The target is the FAD assembly factor SdhE from Methylococcaceae.

Target sequence: MSKTDKQLRWRCRRGSREMELMLMGYLEHGYQHAPAAVQTAFRRLLELPEDQLQRCLLGQQSGIDAELAALVQQIRTAFSAGA

Starting minibinder sequence: SRARRIAREFDRFYSPSSLRSRRDRILLRRRFDFALRSLERAENGPGSAEERAIYARLFRLHLREMQREFPGDPEVQRFAAEALA

Predicted starting complex, target first:
Amino acid sequence: MSKTDKQLRWRCRRGSREMELMLMGYLEHGYQHAPAAVQTAFRRLLELPEDQLQRCLLGQQSGIDAELAALVQQIRTAFSAGA
Amino acid sequence: SRARRIAREFDRFYSPSSLRSRRDRILLRRRFDFALRSLERAENGPGSAEERAIYARLFRLHLREMQREFPGDPEVQRFAAEALA
Repeated sequence: MSKTDKQLRWRCRRGSREMELMLMGYLEHGYQHAPAAVQTAFRRLLELPEDQLQRCLLGQQSGIDAELAALVQQIRTAFSAGA
Repeated sequence: SRARRIAREFDRFYSPSSLRSRRDRILLRRRFDFALRSLERAENGPGSAEERAIYARLFRLHLREMQREFPGDPEVQRFAAEALA
């Protein structure tokens, strides 16, 4: 496991367990196969303040640019479809 | 409701006092509270169908996390398995 992969997993461990589960799920099942631009957007997403990230993933309000918004919707859609 | 039934089932075994450490009781209660809130939001929350489906999956994941945190606790294992069924 590369140093970068360890850092990303560490960053997914946010203060909210709900967000950690959603972010880790994407990291494990989508991130590796995503285009580089989407991988960069995921790293940007992990830099958001906790309250903003929670609103994006679990609420309706975003306050984020279109690239991050598309990624958030992809994460939400994939998570809602999971068993 | 399912949430009420699951809460009653949890309380049936959680209330007994001395078999678990204070740390384990606090952790178990916390994990259950996360699971129950997720189930309530999935079934009765104000969100869209997508948001409710997110919380339904979170409910299942919280129960699996409970199983991983208490692997040698047969009451926890039985409770979580029945709630997941």

Every structure and every change in binding described here is computed from a model of the interface, not measured.

## Mutant 1: E51Y

E51, on the binder's third helix, forms a salt bridge with target R76. The mutant E51Y scores about level with the starting design, which remains the parent.

The tyrosine gives up the salt bridge and only grazes target L58. This ion pair seems dispensable, perhaps because the binder's neighboring E50 also pairs with R76.

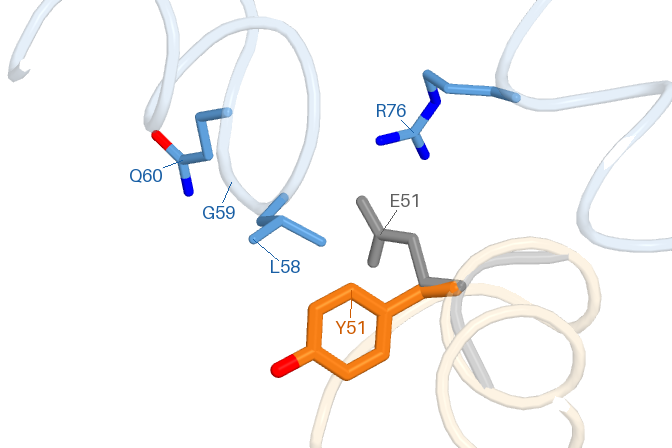
E51Y near target L58, G59, Q60 and R76, with the old side chain in gray, the new one in orange and the target's residues in blue. Each close-up shows one of several predicted models, with close polar atoms joined by dashes; some don't hold up in repeat predictions, and the text doesn't count them.

## Mutant 2: F34R

F34 lies on the binder's second helix, in marginal contact with target E18. With F34R, predicted affinity increases, and this mutant becomes the parent.

The arginine forms a salt bridge with E18, and binder H62 gains a hydrogen bond to the same glutamate. A phenyl ring has little to offer a carboxylate, so a long, positively charged side chain is plausibly a better neighbor.

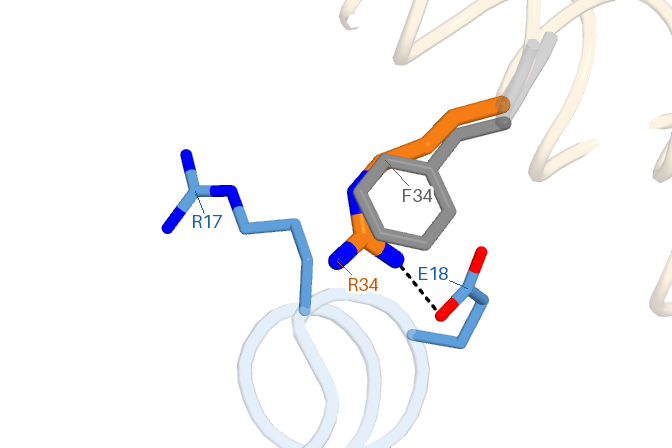
F34R with target R17 and E18.

## Mutant 3: R30S

R30, also on the second helix, has no lasting contact with the target. R30S scores above the parent and is carried forward.

The serine makes no lasting contact either, so the contacts do not explain the gain. Removing a positive charge from an arginine-rich helix might ease repulsion within the binder, but that is conjecture.

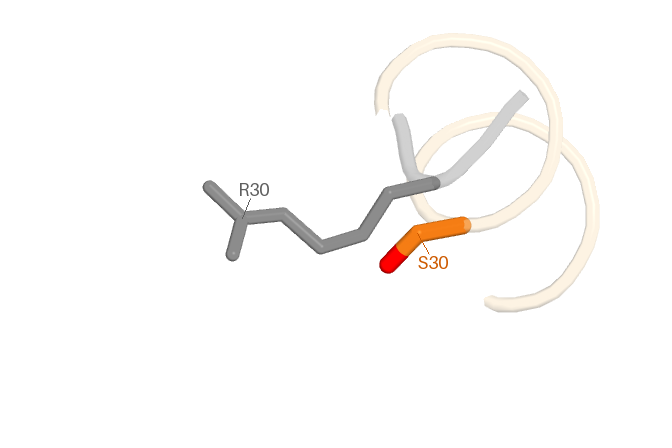
R30S, with no target residue close enough to be drawn.

## Mutant 4: E50R

Binder E50, on the third helix, hydrogen-bonds to target Q73 and T77, and it both lies against R76 and forms a salt bridge with it. Reversing its charge with E50R brings a predicted loss, so the glutamate stays.

R50 still rests against R76, but the hydrogen bonds are gone and like charges now sit together. Binder E51 picks up a salt bridge to R76, apparently too little to compensate. The site seems to suit a carboxylate, which can accept hydrogen bonds while balancing the arginine's charge.

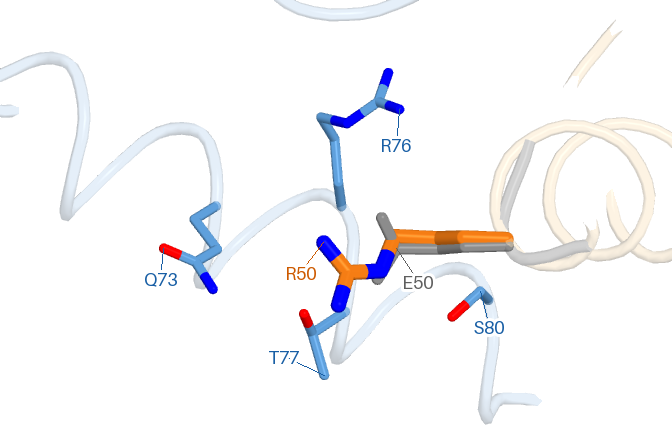
E50R with target Q73, R76, T77 and S80.

## Mutant 5: H62F

H62, farther along the binder's third helix, leans on target E18 and hydrogen-bonds to it. Predicted affinity is higher for H62F, which becomes the new parent.

Phenylalanine cannot make the hydrogen bond, but its ring covers target R17, E18 and L21. Charged residues have nonpolar stems, and those of R17 and E18 can join L21 in a surface suited to an aromatic ring. This broader packing probably outweighs a hydrogen bond for which water competes.

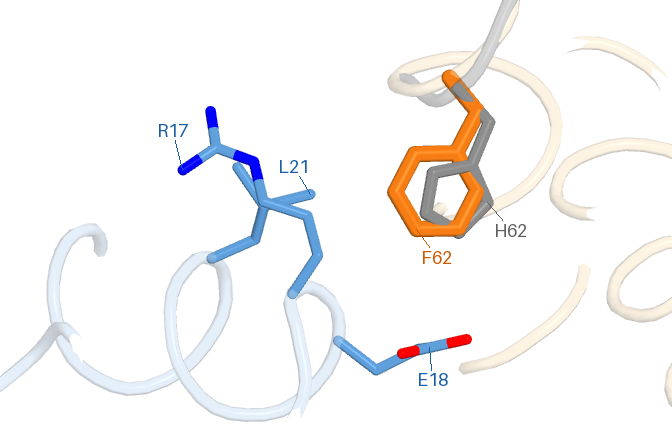
H62F with target R17, E18 and L21.

## Mutant 6: A53V and R60A

Binder A53 sits against target S80, while binder R60 hydrogen-bonds to the backbone of target G82. The double mutant A53V and R60A scores below the parent, and neither mutation is kept.

V53 still touches S80, whereas A60 has no steady partner. Binder R57 takes over the bond to G82, and E50 no longer lies against target R76. The cost could come from the shortened side chain at 60 or from valine, whose branching near the backbone suits a helix less well than alanine. The paired change cannot separate the two.

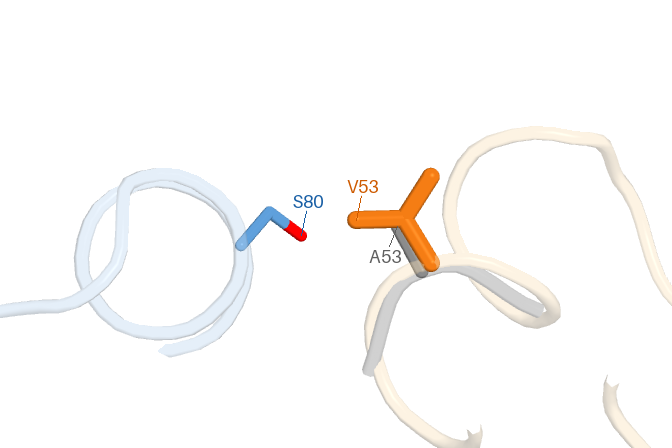
A53V with target S80.

## Mutant 7: A53L

Here the binder's A53, the small residue against target S80, is changed alone. A53L leaves predicted affinity essentially unchanged, and the parent stands.

Leucine keeps the S80 contact and extends to A83, the last residue of the target chain. There is evidently room for a larger side chain, but touching a probably mobile terminus seems to add little.

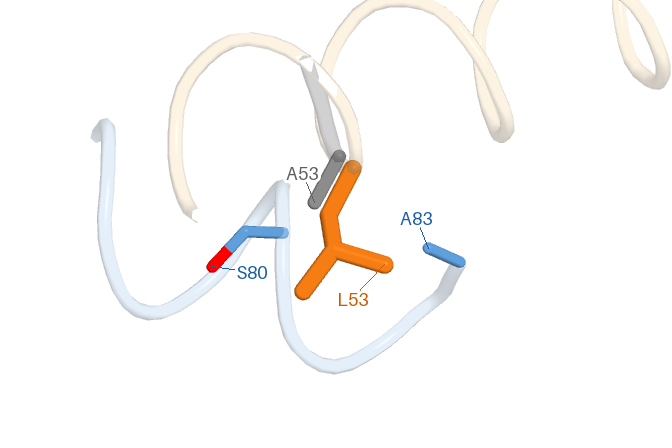
A53L with target S80 and A83.

## Mutant 8: E51D and R57H

In this parent, binder E51 only brushes target L58, G59 and R76. Binder R57 hydrogen-bonds to the backbone of target F79 and lies against F79 and G82. Together, E51D and R57H give a predicted gain, and both pass into the new parent.

The shorter D51 forms a salt bridge with R76. H57 preserves the arginine's backbone bond and packing and adds contact with target A83. Either a better-placed carboxylate or a compact ring against the end of the target's helix could be responsible, since neither mutation is tested alone.

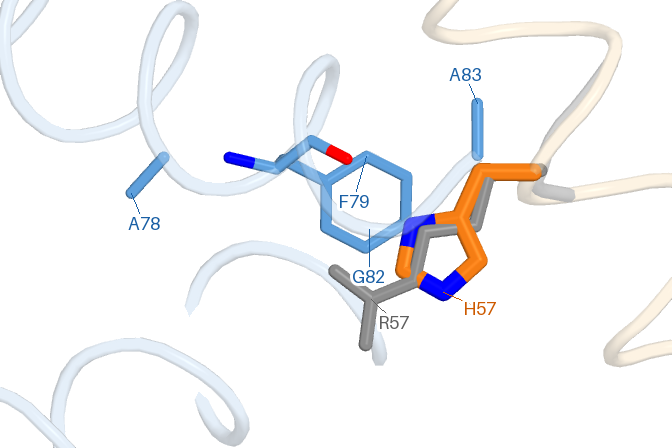
R57H with target A78, F79, G82 and A83.

## Mutant 9: R60Q

Binder R60, which earlier reached the backbone of target G82, has no persistent contact in the current parent. R60Q scores about the same and is not adopted.

The glutamine just skims target G82 and A83. In this background, position 60 appears peripheral, with no particular need for a positive charge.

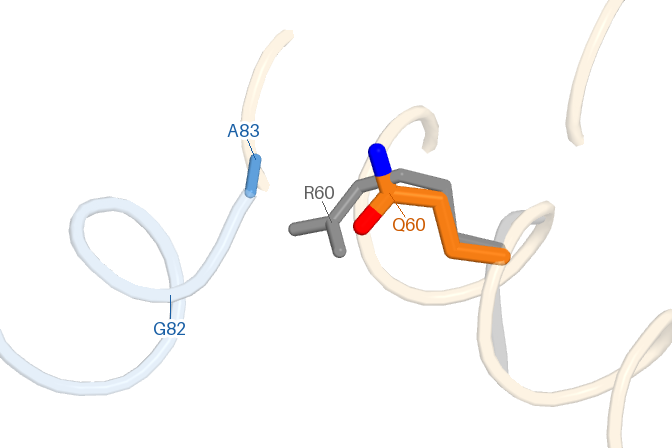
R60Q with target G82 and A83.

## Mutant 10: L58K

The binder's L58, in the middle of the third helix, nestles against target E18, L21 and F79. With L58K, predicted affinity decreases sharply, and the leucine is retained.

The mutant cannot be placed on the target with confidence, so its contacts are unknown. Although lysine might in principle pair with E18, the old pose would put its charge beside nonpolar L21 and F79. Stripping water from a charge in such surroundings is costly, a likely reason for the loss.

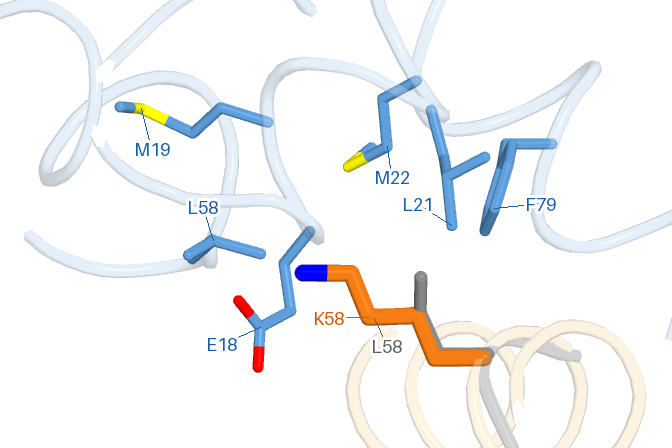
L58K laid onto the parent's pose, with target E18, M19, L21, M22, L58 and F79.

## Mutant 11: I54F

Binder I54 fits among target M22, R76, F79 and S80, one helical turn from binder L58. I54F scores far below the parent and is set aside.

Again, no reliable bound arrangement emerges. Both side chains are hydrophobic, so shape is the likelier problem: a rigid, larger ring may not fit the space that isoleucine fills. Extra bulk, tolerated next door at binder position 53, seems disruptive in this more enclosed site.

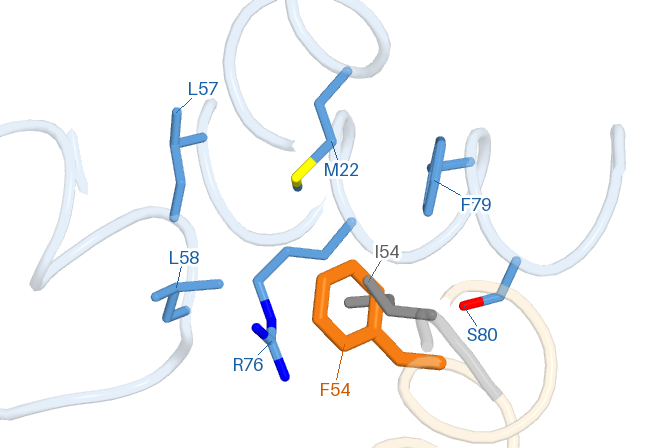
I54F with target M22, L57, L58, R76, F79 and S80.

## Mutant 12: R34N

In the current parent, binder R34 lies alongside target R17 and no longer shows its earlier salt bridge to E18. Predicted affinity is lower for R34N, so the arginine remains.

Asparagine scarcely reaches R17, and binder R37 now pairs with E18 without making up the difference. Arginine has thus outscored both phenylalanine and asparagine here. Its combination of reach and positive charge may suit the R17 and E18 region, even though its exact partner varies between models.

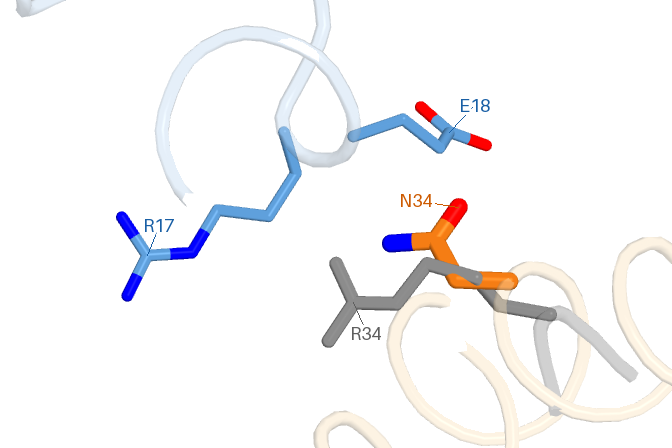
R34N with target R17 and E18.

## Mutant 13: E50R and L61A

Binder E50 engages target Q73, R76 and T77, while binder L61 rests on target L21 and F79. Combining E50R with L61A produces a predicted loss, and the parent is unchanged.

R50 touches R76 and T77 and hydrogen-bonds to T77, but the salt bridge and the bond to Q73 are lost. A61 leaves F79 and only just meets L21, while binder H57 shifts its backbone bond from F79 to A83. Thinner hydrophobic packing may contribute, but E50R was already unfavorable alone, so the cost of L61A is uncertain.

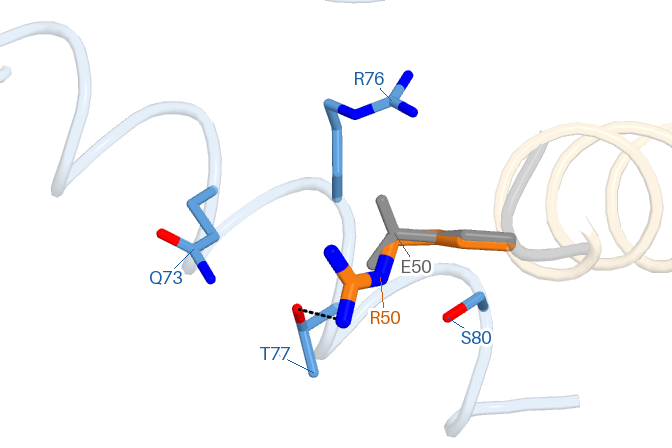
E50R with target Q73, R76, T77 and S80.

## Mutant 14: F62D

The ring of binder F62 spans target R17, E18 and L21. Replacing it in F62D causes a large predicted loss, and phenylalanine is kept.

The aspartate forms a salt bridge with R17, and binder R41 forms another with E18. However, the ring's packing disappears, binder L58 and L61 both lose touch with target L21, and binder R34 sits close to the like charge of R17. The ring probably helps seat the whole hydrophobic cluster around L21, a role that new ion pairs do not replace.

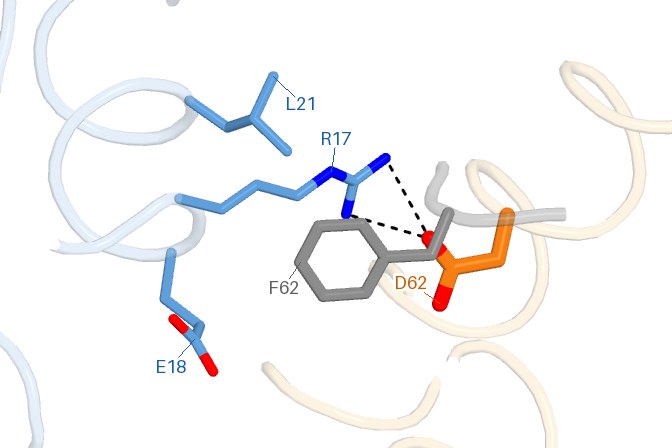
F62D with target R17, E18 and L21.

## Mutant 15: A53M

Binder A53 still touches only target S80. A53M makes no appreciable difference to predicted affinity, so alanine stays in the parent.

Like leucine before it, methionine reaches both S80 and A83. The matching results suggest an open rim position, where a longer nonpolar side chain fits but buries little useful surface.

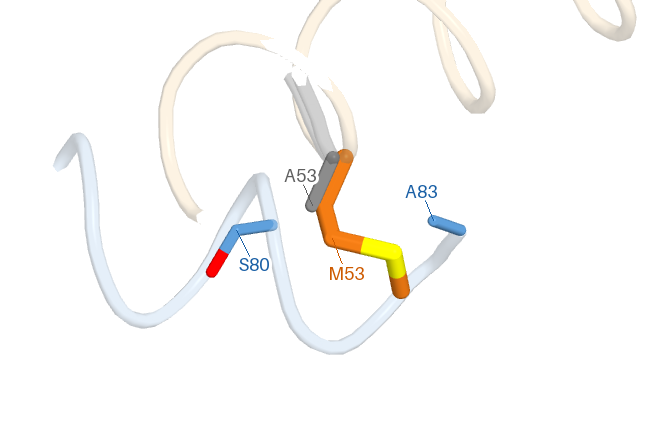
A53M with target S80 and A83.

## Mutant 16: L58S

Binder L58, in contact with target E18, L21 and F79, is now exchanged for a small polar residue. Predicted affinity is far lower for L58S, which is not carried forward.

Serine loses L21 and makes only glancing contact with E18 and F79. Binder S38 and R41 gain polar links to E18, and H57 meets S80. Meanwhile, binder A53 comes away from S80, and E50 loses its packing against R76 and its bond to T77. Taken with L58K, this suggests that the site needs nonpolar bulk, without which the helix sits differently even several turns away.

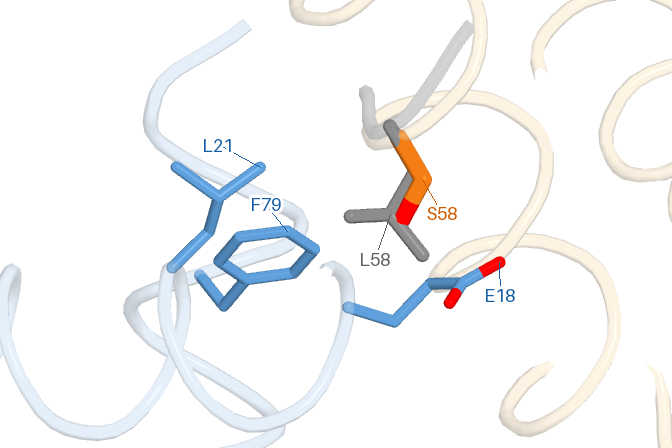
L58S with target E18, L21 and F79.

## Mutant 17: L61V and F62L

Binder L61 contacts target L21 and F79, and binder F62 contacts target R17, E18 and L21. The mutant with L61V and F62L, each smaller but still hydrophobic, scores far below the parent, and neither mutation is adopted.

Both new side chains touch only L21. Contacts also lapse elsewhere, between binder E50 and target R76, binder A53 and target S80, and binder H57 and target A83. Hydrophobic character alone appears insufficient without the reach to cover the patch, though the loss cannot be assigned to either mutation separately.

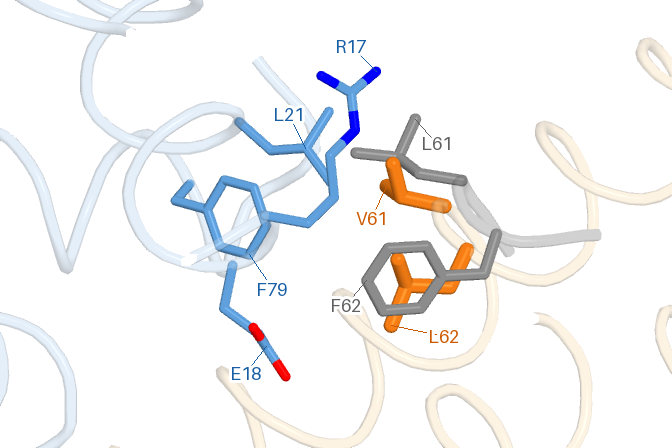
L61V and F62L with target R17, E18, L21 and F79.

## The resulting design

The best design overall is mutant 8, which carries R30S, F34R, E51D, R57H and H62F. It scores far above the starting design, and its interface is predicted with confidence.

Final sequence: SRARRIAREFDRFYSPSSLRSRRDRILLRSRFDRALRSLERAENGPGSAEDRAIYAHLFRLFLREMQREFPGDPEVQRFAAEALA

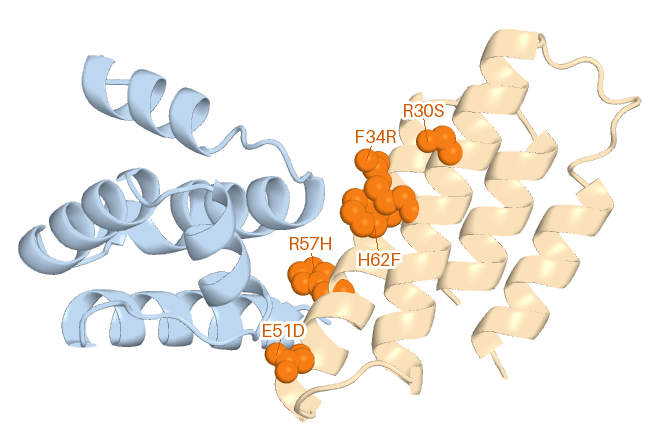
The whole final complex, with the target in pale blue, the binder in pale orange and the side chains that differ from the start as orange spheres.

## What the predictions favor against SdhE

The predictions favor a helix that lays a closely fitted hydrophobic stripe across target L21, M22 and F79. In this binder, that means isoleucine at 54, leucine at 58 and an aromatic ring at 62, which also covers target R17 and E18. Leucine at 61 completes the stripe, although it is never changed alone.

Polar groups border this core. An acid is favored at binder position 50, facing target Q73, R76 and T77, and arginine at 34, near R17 and E18. Binder D51 pairs with R76 and H57 bonds to the backbone of F79, but their predicted benefit is known only jointly. Binder E65 pairs with R17 and is untested. Position 53 accepts alanine, leucine or methionine, position 60 accepts arginine or glutamine, and serine is favored at 30 for reasons the contacts do not reveal.

The predictions argue against a bulky ring at 54, a charged or small polar residue at 58, an acid at 62, shrinking 61 and 62 together, and a positive charge at 50. In these models, salt bridges gained at the edge do not make up for packing lost in the core.